The target was endodeoxyribonuclease RusA from Burkholderiales.

Target sequence: MSAVTFVVPGQPQGKGRAKIVKIGGFSRMATPAKTVAYEGLVAHAAQMALAGRPLLQGPVHVRLAVECQVPGSWSQKKQRAAINGEVMPTTKPDIDNVIKAVFDGCNGVLWKDDVQVVQVTVVKQYSATPCVRFAAVELQPVSADQPQRELLGEPA

Starting binder sequence: SKKEFLREMRKLANEFEDEELRNLFLSLLDEYEKTGSFEEIEDFFAFIFEQMKEIRNPKDKKVLAQVAKEYLKYADSQ

Computed backbone of the complex, before any changes:
């Protein structure tokens, strides 16, 4: 069982609220363009990482690193502190909204539905290169056909 | 900048193999250049990006991902 890993480039985005748009004199709710673009980047990265393998079907453990841009307006001392983890991001985007955008991007392309995700580990931190780092591992029960493989660690 | 954004986007638009998609995108960029209103074209970009899961042509999928990347970078500055 191997992990599916990928990186979504750019400043992490949280899922935006639907907004009212006008088309032909009618108002309707639509997802903001930034949200759709970001979910599309997630989908693309996930598809490339999966490389034509079947979608993950079992229970999934997801790890995320939400790596935020260090503000360029900060002093050099504060920027170094941010890179070193001494200053942590307490501003937008909200970590839960990033999870939502990433999971929505993966739906239908990495897994059928994010209800399959049973464990999530997430950190939000500053980075010199803003991105979201993603890893997913399908959790599989030990089958009766493989109990002896787990015992193969015994010396011969 | 707007100038750099338009230049990079036109380069990417010309990489689309699908003629309808290419012409649609170039037309959108032309309109943005003339009017200068980013808000007027946002919904059109949203429509284009909704196609990312649906596009089967591997080249055009890659081009559209690069378009999305440039759009997000620019949109954050607006």
């Amino acid at each position: 069982m191997s992990a599916v890993t990928f990186v979504v480039p750019g400043q992490p985005q949280g899922k935006g609220r639907a907004k009212i748009v006008k088309i032909g004199g009618f108002s309707r709710m639509a997802t903001p363009a930034k949200t759709v673009a970001y979910e599309g980047l997630v989908a693309h990265a996930a598809q490339m990482a999966l490389a034509g393998r079947p979608l993950l079907q079992g229970p999934v453990h997801v790890r995320l690193a939400v790596e935020c841009q260090v503000p360029g307006s900060w002093s050099q001392k504060k920027q170094r502190a941010a890179i070193n983890g001494e200053v942590m991001p307490t501003t937008k985007p909200d970590i839960d909204n990033v999870i939502k955008a990433v999971f929505d991007g993966c739906n239908g392309v990495l897994w059928k539905d994010d209800v399959q995700v049973v464990q999530v580990t997430v950190v939000k931190q500053y980075s010199a290169t803003p991105c979201v780092r993603f890893a997913a591992v399908e959790l599989q029960p030990v089958s009766a056909d493989q109990p002896q493989r787990e015992l193969l660690g015994e010396p011969a | 900048s707007k100038k750099e954004f338009l230049r990079e986007m036109r380069k990417l638009a010309n990489e689309f193999e699908d003629e309808e998609l290419r012409n649609l995108f170039l037309s959108l960029l032309d309109e943005y250049e003339k009017t200068g209103s980013f808000e007027e074209i946002e919904d059109f970009f949203a429509f284009i990006f909704e196609q990312m899961k649906e596009i089967r042509n591997p080249k055009d999928k890659k081009v559209l991902a690069q378009v999305a990347k440039e759009y997000l970078k620019y949109a954050d500055s607006q």

All structures and effects on binding described here were computational predictions, and none was measured.

## Round 1: position 72

The mutation p.Leu72Ala shortened a leucine on the binder's fourth helix that lay against target Gln13, Lys34, Ala37, Tyr38 and Leu41. Predicted affinity fell sharply, and the starting design remained the parent. The variant could not be placed reliably on the target, probably because a methyl group was too small to fill the space among these residues.

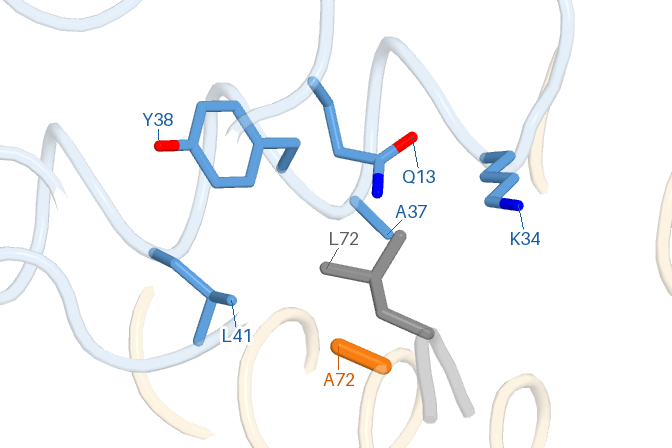
The p.Leu72Ala site with target Gln13, Lys34, Ala37, Tyr38 and Leu41, showing the old side chain in gray, the new one in orange and target residues in blue. Throughout, dashed lines are the polar contacts of just the one model drawn; the discussion ignores those that don't recur across predictions.

## Round 2: positions 53 and 71

This round combined p.Lys53Phe with p.Tyr71Leu. Lys53, on the binder's third helix, had rested on target Ala43 and Val109 and hydrogen-bonded to the backbone of Asp104 and Asn107. Tyr71, on the fourth, had covered target Ala33 and Lys34.

The pair was computed to be strongly unfavorable and was dropped. No dependable binding arrangement emerged. Phenylalanine cannot donate lysine's hydrogen bonds and leucine lacks tyrosine's broad face, so either could have been responsible.

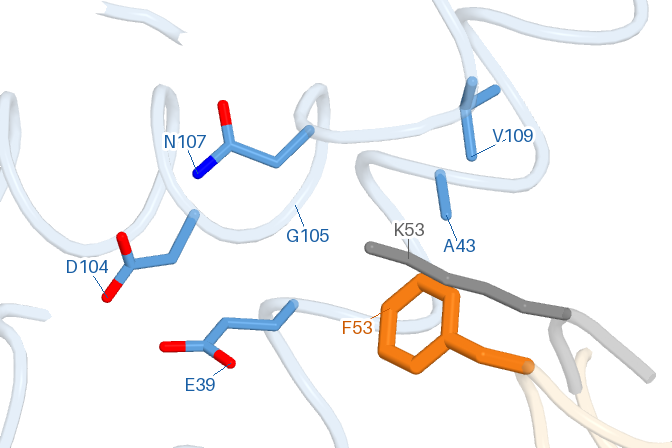
The p.Lys53Phe site with target Ala43, Asp104, Gly105, Asn107 and Val109.

## Round 3: positions 42 and 71

The mutation p.Glu42Leu replaced a third-helix glutamate that grazed target Lys19 and Ala33, while p.Tyr71Lys removed the ring lying over target Ala33 and Lys34. A large predicted loss followed, and the parent stood.

The variant's position on the target was uncertain. Removing an acid near Lys19 and adding a positive charge near Lys34 could both have hurt, but their effects were not separated.

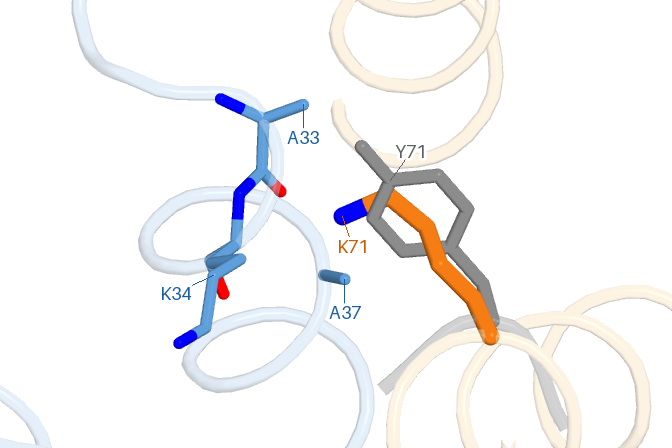
The p.Tyr71Lys site, with the variant laid onto the parent's pose beside target Ala33, Lys34 and Ala37.

## Round 4: position 53

Made alone, p.Lys53Val replaced the lysine that reached past target Ala43 and Val109 to the backbone of Asp104 and Asn107. Predicted affinity fell, and the mutation was discarded.

Valine only brushed Ala43 and Val109 and made no hydrogen bonds. The site apparently needed both lysine's reach and its ammonium group, a good partner for backbone carbonyl oxygens.

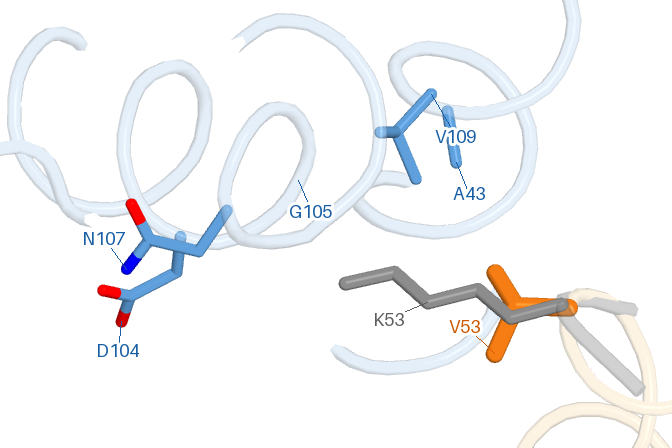
The p.Lys53Val site with target Ala43, Asp104, Gly105, Asn107 and Val109.

## Round 5: positions 46 and 69

Here p.Ala46Lys lengthened a third-helix residue touching target Ala33, and p.Lys69Phe replaced a fourth-helix lysine lying against target Pro9 and Leu41. Predicted affinity was essentially unchanged, and neither was kept.

Lys46 met target Thr31, Ala33 and Val36 and hydrogen-bonded to the Thr31 backbone, while Phe69 kept the lysine's partners. However, binder Asp43 lost its salt bridge to target Lys19, and binder Ala68 lost touch with target Ala37. These changes may have canceled out.

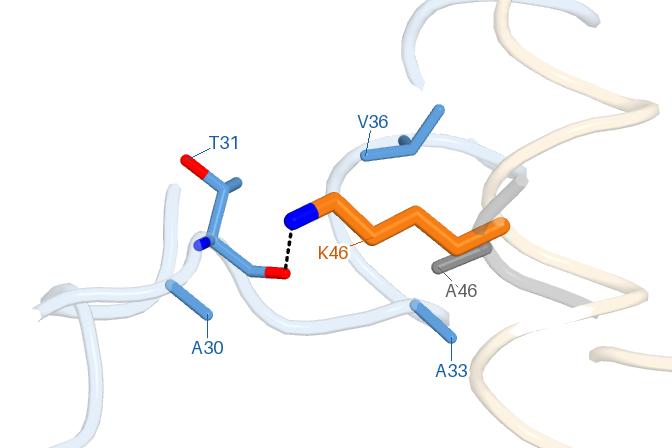
The p.Ala46Lys site with target Ala30, Thr31, Ala33 and Val36.

## Round 6: position 69

The lysine against target Pro9 and Leu41 was changed again, this time by p.Lys69Leu alone. The mutation was computed to be favorable, and the variant became the parent.

Leucine touched the same residues, and binder Glu42 settled against target Ala33. A compact hydrocarbon probably suited this nonpolar patch better than a flexible, charged chain. Phenylalanine was also nonpolar, but its own effect could not be separated from that of Lys46.

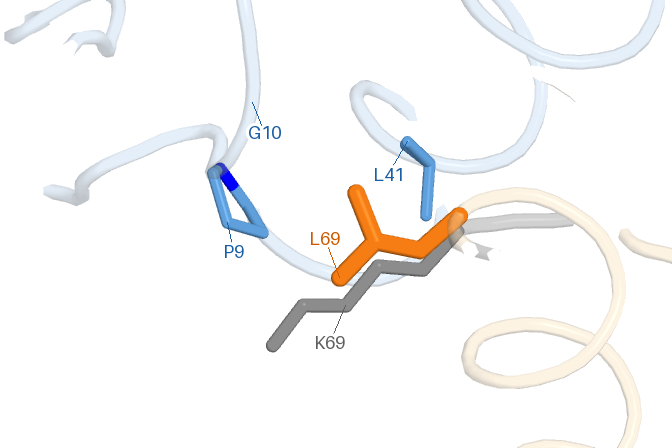
The p.Lys69Leu site with target Pro9, Gly10 and Leu41.

## Round 7: position 52

The mutation p.Met52Gln altered a third-helix methionine that lay over target Gly40. It brought a predicted gain and was carried forward.

Glutamine touched both Gly40 and His44, and neighboring binder Lys53 added contact with target Gly105, including a backbone hydrogen bond. The amide may have been a better neighbor for histidine, and the benefit may also have come from a better-seated Lys53.

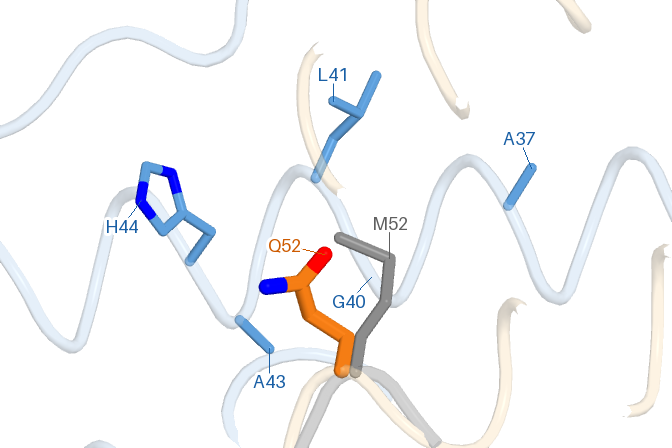
The p.Met52Gln site with target Ala37, Gly40, Leu41, Ala43 and His44.

## Round 8: positions 72 and 75

Next, p.Leu72Gln was paired with p.Ala75Val, one helical turn away. In the parent, Leu72 met target Gln13, Lys34, Ala37 and Tyr38, and Ala75 sat against Lys34. Predicted affinity dropped steeply, so both were set aside.

Gln72 made only glancing contact with target Gln13, Lys34, Tyr38 and Leu41, and Val75 scarcely reached Lys34. A polar amide may have suited the site poorly, or valine may have held the helix away.

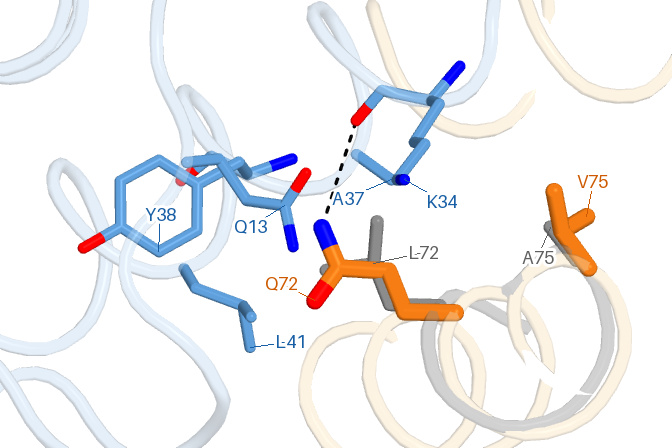
The p.Leu72Gln and p.Ala75Val sites with target Gln13, Lys34, Ala37, Tyr38 and Leu41.

## Round 9: position 62

With p.Lys62Arg, one basic residue replaced another on the fourth helix, where lysine skimmed target His44. The change was computed to be neutral and was not retained. Arginine's contact with His44 was equally faint, suggesting a position at the rim of the interface.

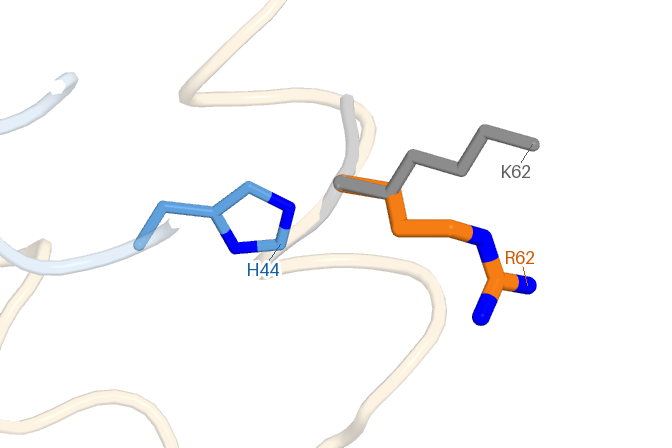
The p.Lys62Arg site with target His44.

## Round 10: positions 61 and 72

The mutation p.Lys61Ala removed a fourth-helix lysine hydrogen-bonded to target Gln47, and p.Leu72Val shortened the leucine among target Gln13, Lys34, Ala37 and Tyr38. Predicted affinity rose, and both passed into the parent.

Ala61 only grazed target His44, so the bond to Gln47 was dispensable in this combination. Val72 kept all of the leucine's partners, apparently supplying the nonpolar bulk that alanine had lacked. The contacts did not explain the gain or show which mutation produced it.

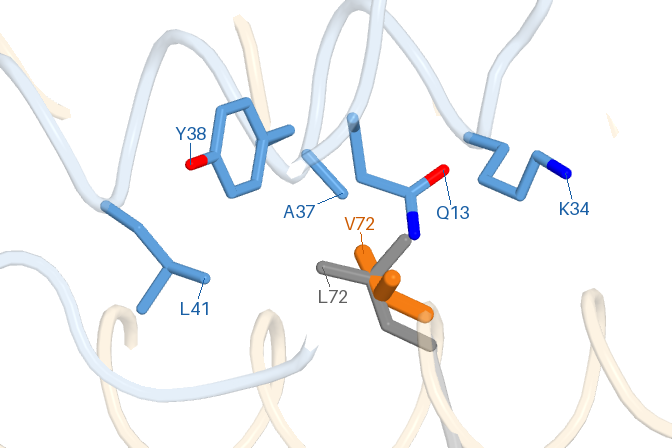
The p.Leu72Val site with target Gln13, Lys34, Ala37, Tyr38 and Leu41.

## Round 11: position 42

Binder Glu42, which by now formed a salt bridge with target Lys19, was shortened by p.Glu42Asp. There was neither a predicted gain nor a loss, and glutamate stayed.

Aspartate preserved the bridge, touched target Ala33 and hydrogen-bonded to its backbone. The shared negative charge probably mattered more than chain length or the added contacts.

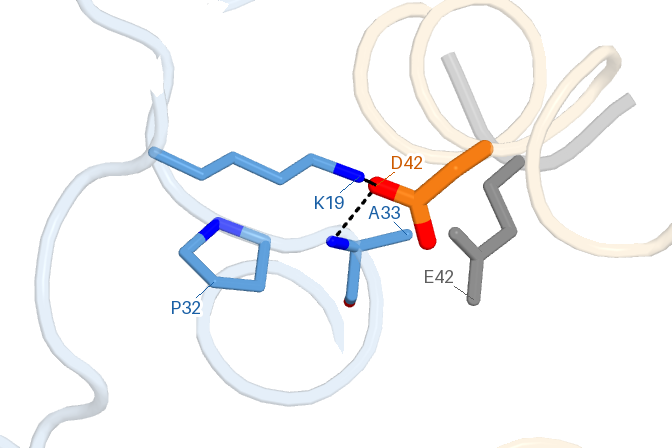
The p.Glu42Asp site with target Lys19, Pro32 and Ala33.

## Round 12: positions 68 and 75

Two fourth-helix alanines were changed by p.Ala68Val and p.Ala75Asp. The first had nestled against target Ala37 and Leu41, the second against Lys34. The combination was computed to be highly unfavorable and was rejected.

No trustworthy complex was modeled. Although aspartate might have paired with Lys34, either larger side chain could have crowded the target helix, and both residues favor helices less than alanine does.

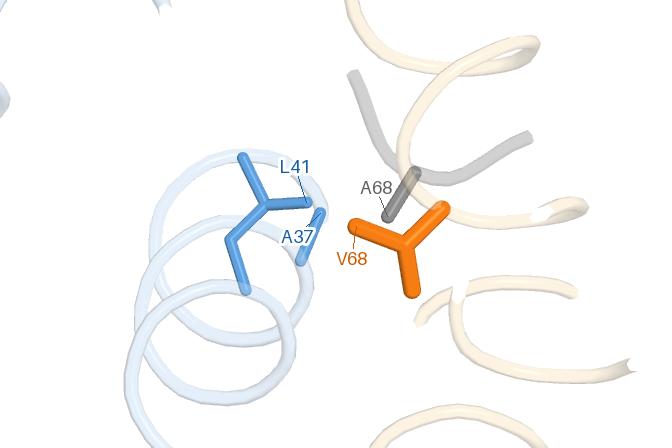
The p.Ala68Val site with target Ala37 and Leu41.

## Round 13: positions 25 and 50

The mutation p.Phe25Ala removed a second-helix ring with no consistent target contact, while p.Glu50Arg reversed the charge of a third-helix residue lying on target Val36. Together they gave a predicted gain and formed the next parent.

Ala25 likewise had no steady contact, and Arg50 still lay on Val36, so the contacts left the gain unexplained. Altered electrostatics or a shift within the binder was possible, but neither mutation was tested alone.

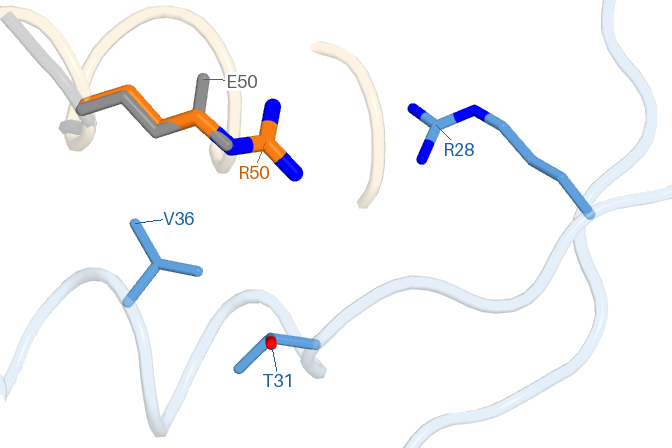
The p.Glu50Arg site with target Arg28, Thr31 and Val36.

## Round 14: position 62

The lysine at the edge of target His44 lost its charge through p.Lys62Met. Predicted affinity held about level, and the parent was kept. Methionine, like lysine and arginine, hardly met His44, so the chemistry here seemed to matter little.

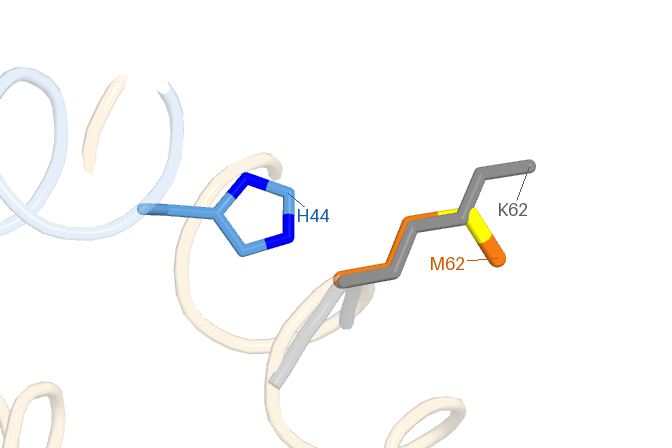
The p.Lys62Met site with target His44.

## Round 15: positions 61 and 68

This round joined p.Ala61Glu, where alanine lightly touched target His44, with p.Ala68Ile, where it fitted against target Ala37 and Leu41. The predicted loss was large, and both alanines were retained.

Glu61 lay against target His44 and hydrogen-bonded to it and Gln47, while Ile68 added contact with target Gly40. Binder Ala46 and Tyr71 also gained target Val36 and Ala37, respectively. Yet binder Leu69 lost target Pro9, Tyr71 lost Lys34, and Val72 lost Gln13. Extra bulk at position 68 may have displaced the fourth helix, consistent with round 12, although Glu61 could have contributed.

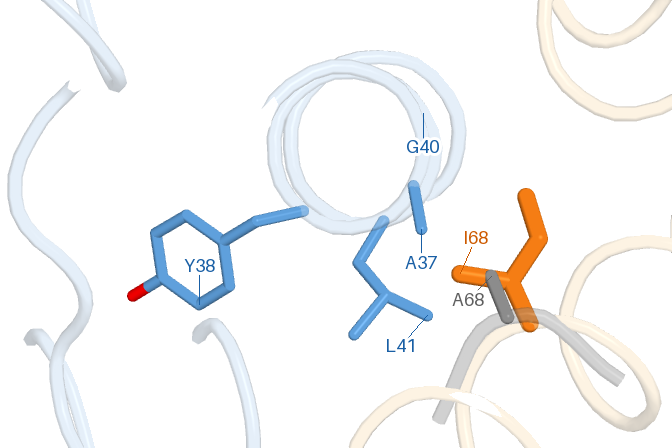
The p.Ala68Ile site with target Ala37, Tyr38, Gly40 and Leu41.

## Round 16: position 72

The mutation p.Val72Ile added a carbon to the valine among target Gln13, Lys34, Ala37 and Tyr38. Its computed effect was negligible, and valine remained.

Isoleucine kept the same partners, although binder Asp43 lost its bridge to target Lys19 and binder Tyr71 slipped off target Lys34. The site appeared to accept either branched hydrocarbon.

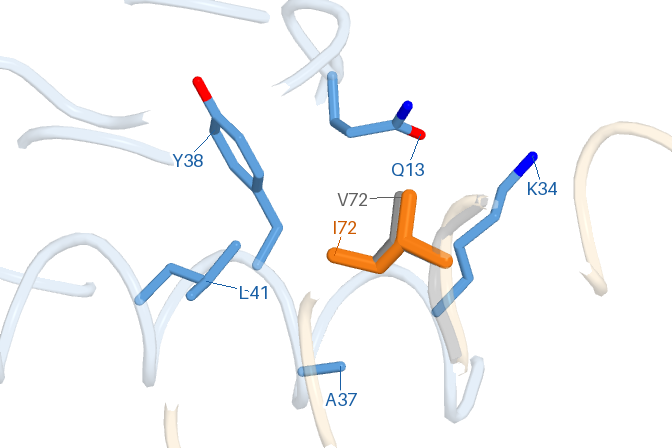
The p.Val72Ile site with target Gln13, Lys34, Ala37, Tyr38 and Leu41.

## What the predictions favored

The best design was the parent from round 13, carrying p.Phe25Ala, p.Glu50Arg, p.Met52Gln, p.Lys61Ala, p.Lys69Leu and p.Leu72Val. Its interface was modeled with confidence, and its predicted affinity was far above that of the starting design.

Final binder sequence: SKKEFLREMRKLANEFEDEELRNLALSLLDEYEKTGSFEEIEDFFAFIFRQQKEIRNPKDAKVLAQVALEYVKYADSQ

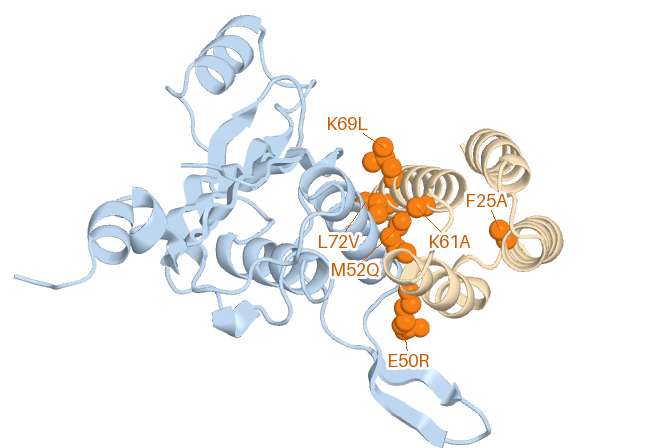
The final complex, with the target in pale blue, the binder in pale orange and side chains differing from the start as orange spheres.

The binder's third and fourth helices carried the interface, mainly along the target helix bearing Ala33 to His44. On the third, the predictions favored lysine at 53 to reach the backbone of target Asp104, Gly105 and Asn107, and glutamine over methionine at 52, beside target Gly40 and His44. Either acid served at 42, facing target Lys19. On the fourth, they favored leucine over lysine at 69, against target Pro9 and Leu41, and a branched hydrocarbon larger than alanine at 72, beside target Tyr38.

Binder Asp43, Phe49, Ala65 and Asp76 also contacted the target but were never varied. Position 62 tolerated each residue tried, and Ala25, Arg50 and Ala61 were supported only as parts of pairs.

The clearest changes to avoid were alanine at 72 and valine at 53. Every variant that replaced Tyr71 or enlarged Ala68 or Ala75 also suffered a large predicted loss, though always alongside a second mutation. Overall, the predictions favored preserving the close fit of the fourth helix over adding contacts with larger side chains.